Side-chain changes in a minibinder against peptidoglycan-associated lipoprotein

The target was peptidoglycan-associated lipoprotein from Pseudomonadota, a protein that helps tie the bacterial outer membrane to the cell wall.

Target sequence: MRLKLIGTLAVAALLAGCANDHANTGAATGTGAAVQPSGPVPGSEADLVANVGDRVFFDLNQSGLTSDAKATLDKQADWLAKYPQVTVQIAGNCDDRGTEEYNLALGQRRANAAHDYLTAKGAAGSRMTTISYGKDRPTATGDGEDVWSQNRNAVTSVQ

The site centred on a target helix running from E100 to D116. It offered acidic side chains at one end (E100, E101), a largely nonpolar patch (Y102, L104, A105) and then the long polar side chains of Q108 and R109. The strand T130 to S132 and the loop residues G98, T99 and D136 bordered it.

Starting binder, 63 residues: SEEDENEPLLPKEEVAEFMADMMKRFMEALSPEASEEQRELNFRNFGLFLRFYERQEEKRRRQ

In the starting design, the binder's second helix placed F18 against target L104, A105 and Q108, and R25 against the strand. Its third helix set N45, L48 and F52 along the target helix, with R44 and R51 forming salt bridges to the acidic residues. Gains, losses and ties in binding were all computed rather than measured, as were the structures. Each mutant was made from, and compared with, the best design so far.

M22F, in the second helix, gave a predicted gain and was kept. The methionine had made no consistent contact, whereas the phenylalanine rested against target L104 and Q108. A broad, rigid ring probably covered this surface better than a flexible chain. Elsewhere, binder E2 gained contacts and binder R51 lost its salt bridge to target E101.

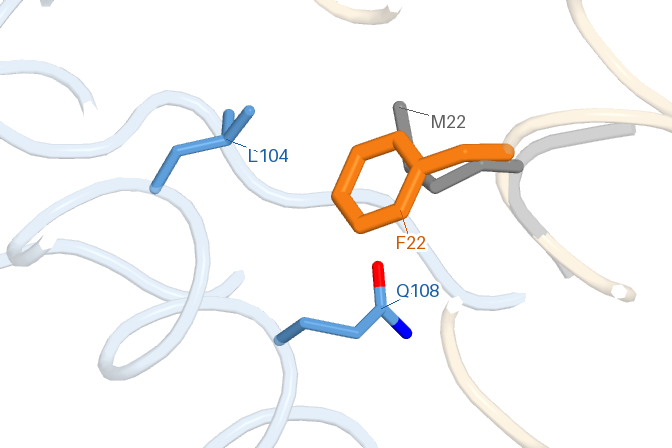
M22F is shown beside target L104 and Q108, with the old side chain gray, the new one orange and target residues blue. The close-ups each come from a single predicted structure, whose polar contacts are dashed; some don't hold up in repeat predictions, and the text doesn't count them.

With E17W, also in the second helix, computed binding went down, and the change was dropped. The glutamate had no lasting contact, while the tryptophan reached target N112. Binder E2 meanwhile lost touch with target D95 and R152. Laying a large ring on a polar side chain may have offered little in return.

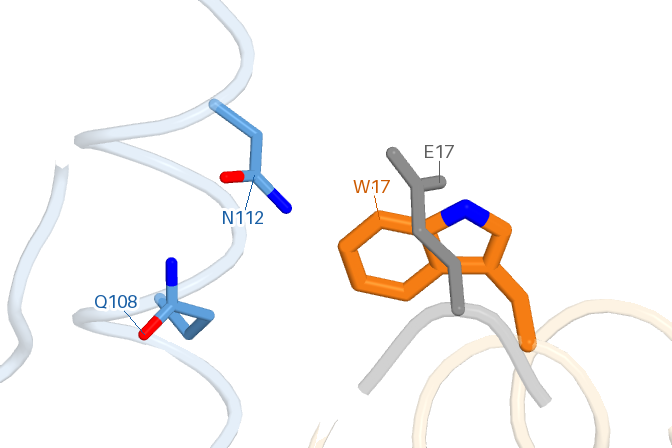
E17W is shown with target Q108 and N112.

N45M, in the third helix, made the design far less likely to bind, by the model, and was discarded. The asparagine had lain against target L104, but the mutant could not be placed reliably on the target. The position may need a short polar side chain, although a single substitution could not separate size from polarity.

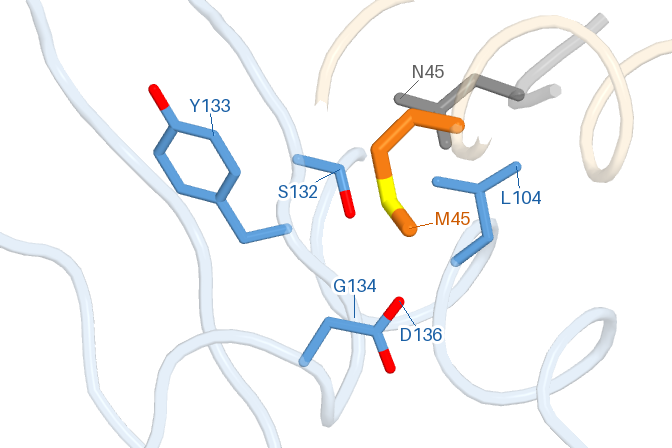
N45M is shown with target L104, S132, Y133, G134 and D136.

D4Y/L48H brought a large predicted loss and was not kept. In the first helix, D4 had touched target G98 and T99 and hydrogen-bonded to the T99 backbone. In the third, L48 had sat among target E100, E101 and L104. The mutant had no dependable binding arrangement, and either the removal of the aspartate or the more polar ring at 48 could have been responsible.

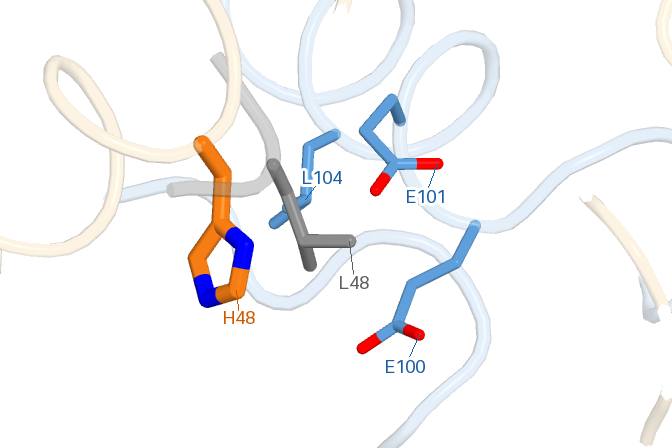
L48H is shown with target E100, E101 and L104.

The modelled interaction got stronger with F49W, which was carried forward. This third-helix phenylalanine had only grazed target L104, whereas the tryptophan spanned L104, A105 and Q108, suggesting that the larger ring filled spare room. Binder R51 regained its salt bridge to target E101, though binder E14 and F22 lost contact with target R109 and L104, respectively.

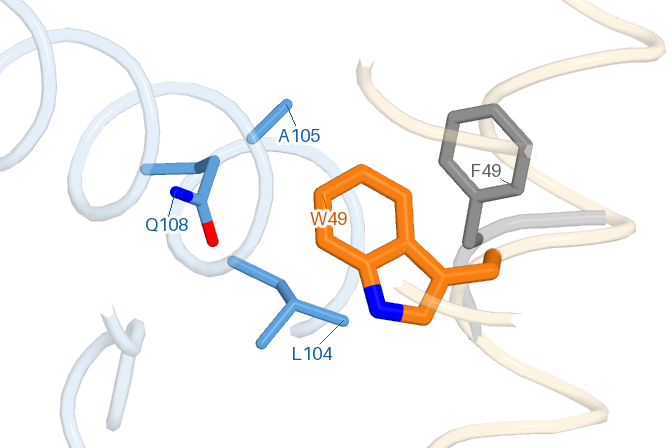
F49W is shown with target L104, A105 and Q108.

F18Y sent computed binding sharply down and was set aside. The phenylalanine had lain against target Q108 and R109, and with tyrosine no convincing complex emerged. The added hydroxyl may have been crowded, or buried without a hydrogen-bond partner.

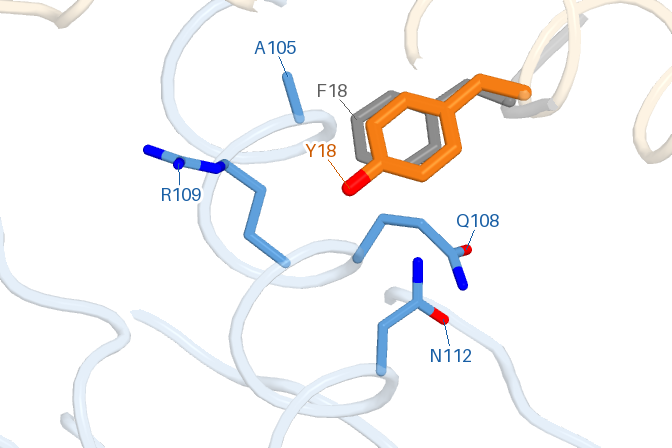
F18Y is laid onto the earlier design's pose, with target A105, Q108, R109 and N112.

D21I produced a large predicted gain, and this mutant became the best design so far. The aspartate, in the second helix, had not engaged the target consistently, but the isoleucine leaned on target Q108. It plausibly extended the nonpolar face formed by binder F18 and F22, since a glutamine offers methylene groups as well as a polar tip. Binder E7, P8 and E14 also gained contacts, while L10, L48 and W49 lost some.

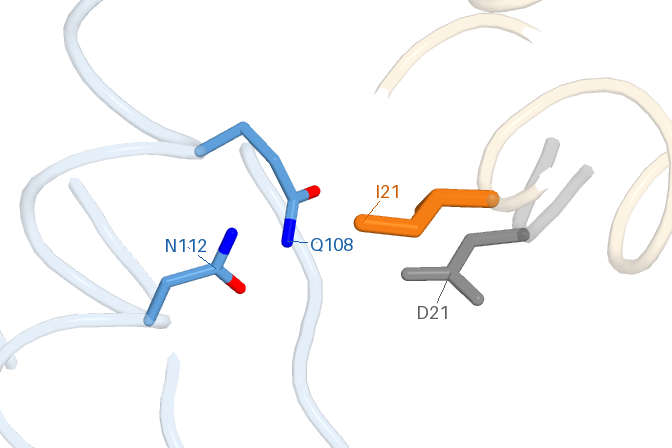
D21I is shown with target Q108 and N112.

E3L left computed binding essentially unchanged and was not adopted. The first-helix glutamate had rested on target R97, while the leucine merely brushed L60, N61 and R97. The original contact therefore seemed to contribute little.

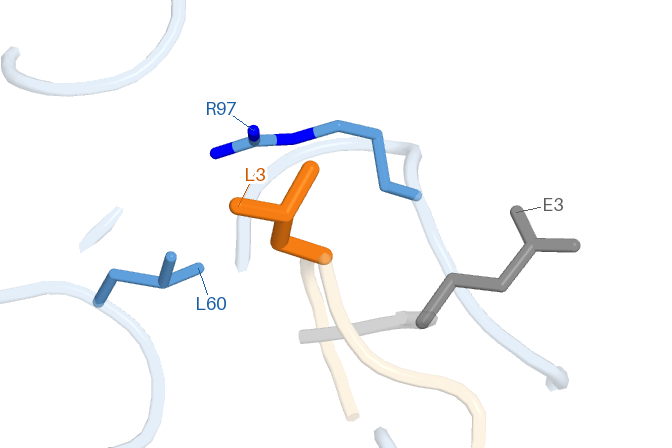
E3L is shown with target L60 and R97, the old binder laid onto the new pose.

E2D/E5N, both in the first helix, made no appreciable difference to predicted binding and was not retained. Like the glutamate, the shorter aspartate formed a salt bridge with target R110 and hydrogen bonds to the backbone of N61 and D95, while sitting near the negative charge of D95. Neither residue at position 5 held a contact.

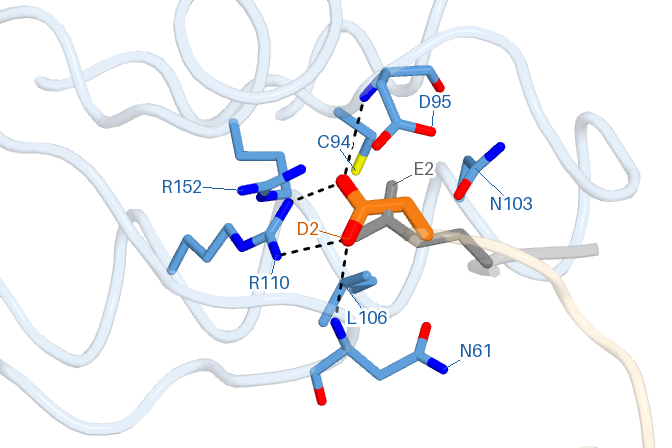
E2D is shown with target residues including N61, D95, L106, R110 and R152.

With S1F/L10D, both in loops, the modelled interaction got much weaker, and the pair was rejected. The backbone of S1 had hydrogen-bonded to target N61, and L10 had made only glancing contact with target R109. The mutant's position on the target was uncertain. Such light contacts did not explain so large a loss, and neither change was tested alone.

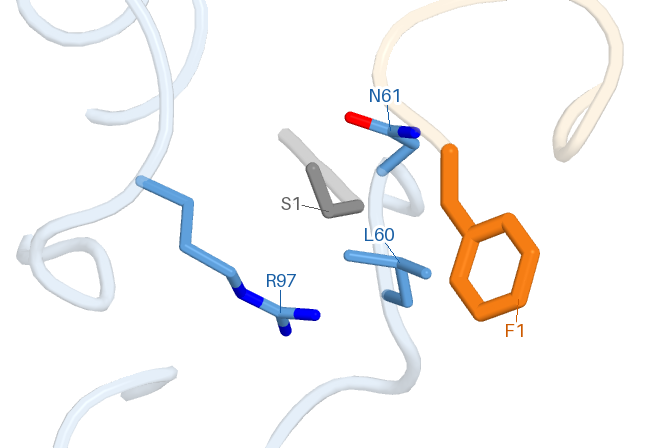
S1F is laid onto the earlier design's pose, with target L60, N61 and R97.

The E2K mutant was about as likely to bind as the best design so far, by the model, and was not taken further. The lysine held none of the glutamate's contacts, including the salt bridge with target R110, and binder S1 lost its hydrogen bond to target N61. Extensive as it looked, this N-terminal network was apparently dispensable.

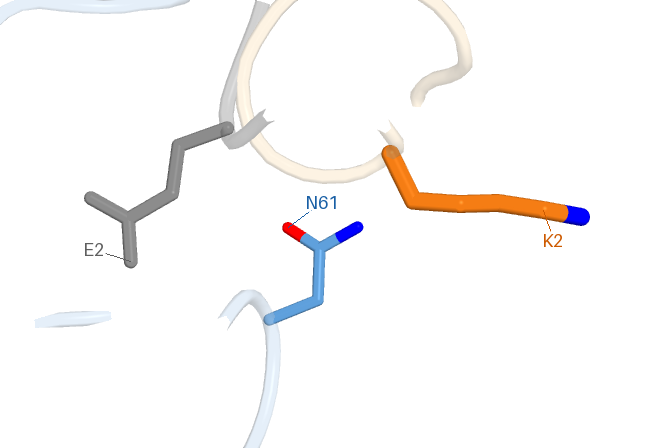
E2K is shown with target N61, the old binder laid onto the new pose.

F18T caused a large predicted loss, so the phenylalanine stayed. Its ring had covered target A105, Q108 and R109, whereas the threonine reached only Q108. A small, partly polar side chain probably left this surface poorly covered. Like tyrosine, it also brought a hydroxyl to a position that seemed to favor pure hydrocarbon.

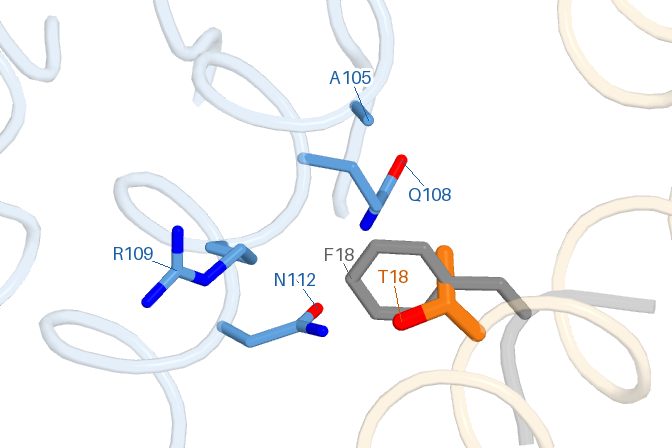
F18T is shown with target A105, Q108, R109 and N112.

Computed binding fell steeply with F52E, which was discarded. The third-helix phenylalanine had nestled against target E101, Y102 and A105, and the mutant could not be positioned with any certainty. Glutamate presumably both removed nonpolar contact and brought a negative charge close to target E101.

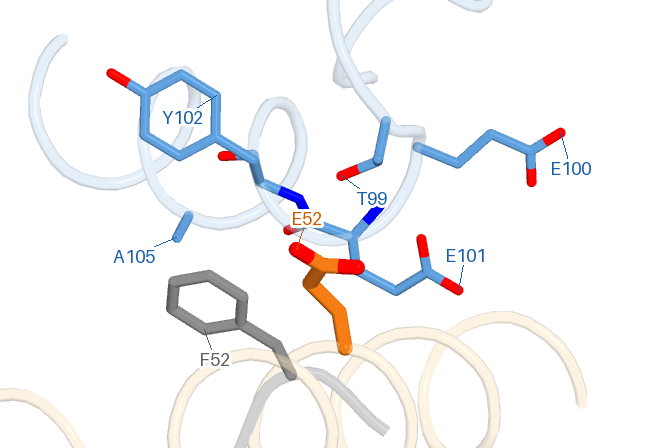
F52E is laid onto the earlier design's pose, with target T99, E100, E101, Y102 and A105.

R25K was roughly neutral for predicted binding, and the arginine was left in place. Lysine preserved the hydrogen bond to the backbone of target T130 but not those to the Q108 and T130 side chains. A long, positively charged donor that reached the strand backbone appeared to be enough.

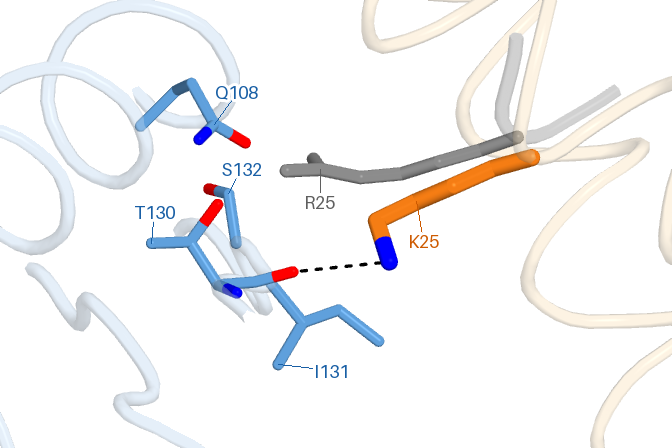
R25K is shown with target Q108, T130, I131 and S132.

F22M, a return to the starting residue, greatly weakened the modelled interaction and was not kept. This time the methionine touched target L104 and Q108, just as the phenylalanine did, so its contact partners alone did not explain the result. Binder E2 and E7 lost hydrogen bonds elsewhere. The outcome agreed with the earlier inference that a ring fitted here better.

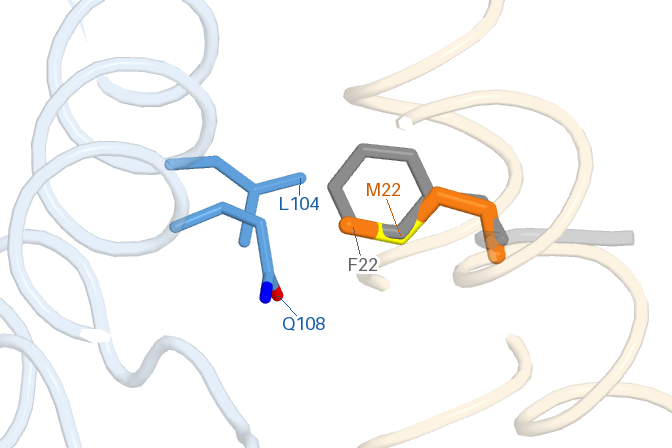
F22M is shown with target L104 and Q108.

D4E/F18L made the design more likely to bind, by the model, and both changes were carried forward. D4 had by then no persistent contact, and E4 only skimmed target T99. L18 stayed against target Q108 and R109 but no longer reached A105. Binder L10 and L48 regained contact with target R109 and L104, respectively, while binder E17 came near the like-charged target D116. Leucine's tolerance fitted a nonpolar preference at 18, but the gain could not be assigned to either change alone.

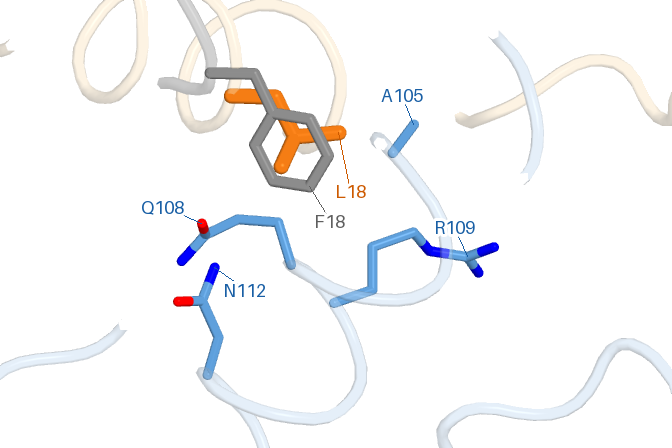
F18L is shown with target A105, Q108, R109 and N112.

Computed binding held about level with E14Y, which was not adopted. The second-helix glutamate had lain along target R109 and formed a salt bridge with it, and the tyrosine kept the contact without the charge pairing. Contact between the ring and the arginine may have made up the difference.

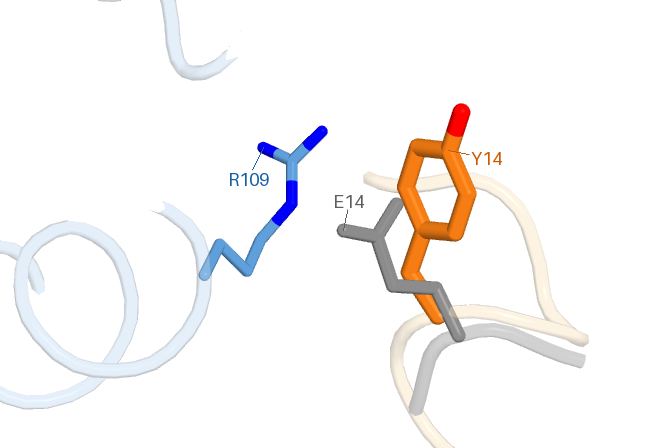
E14Y is shown with target R109.

P8W gave a predicted loss and was dropped. The loop proline had touched target Y102, and the tryptophan reached L106 and R109 as well. However, neighboring binder E7 lost its hydrogen bond to target T99 and its contact with Y102, suggesting that proline had held the loop in a useful shape or that the bulky ring displaced it.

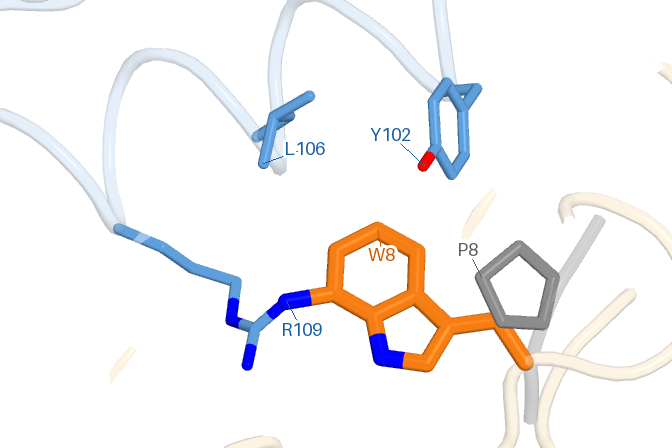
P8W is shown with target Y102, L106 and R109.

The best design overall carried D4E/F18L/D21I/M22F/F49W. It showed a large predicted gain over the start, and its interface was modelled with confidence.

Final sequence: SEEEENEPLLPKEEVAELMAIFMKRFMEALSPEASEEQRELNFRNFGLWLRFYERQEEKRRRQ

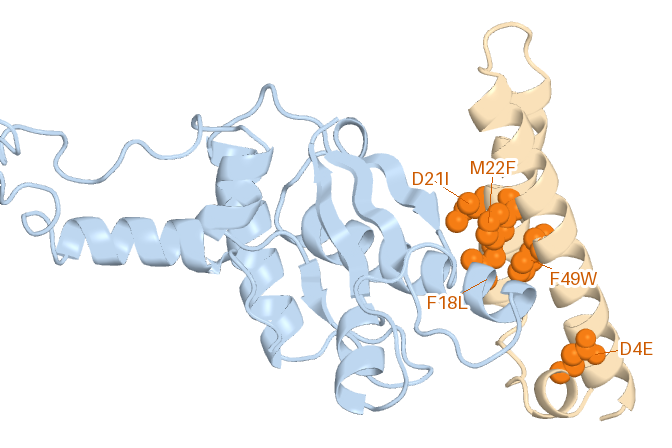
The whole final complex is shown with the target pale blue, the binder pale orange and the side chains that differ from the start as orange spheres.

The predictions favored a continuous nonpolar binder face over target L104, A105 and the stems of Q108 and R109. It consisted of leucine or phenylalanine at 18, isoleucine at 21, phenylalanine at 22 and 52, and tryptophan at 49, with asparagine retained at 45 and probably leucine at 48. Around it, arginine or lysine at 25 reached the target strand, and binder R44, R51 and R55, which were never varied, paired with the acidic patch of target E100, E101 and D136. Binder positions 2, 3, 5 and 14 tolerated the changes tried. The predictions disfavored hydroxyl-bearing side chains at 18, methionine at 22 or 45, an acid at 21 or 52, and tryptophan at the peripheral positions 8 and 17, even though it touched more of the target there.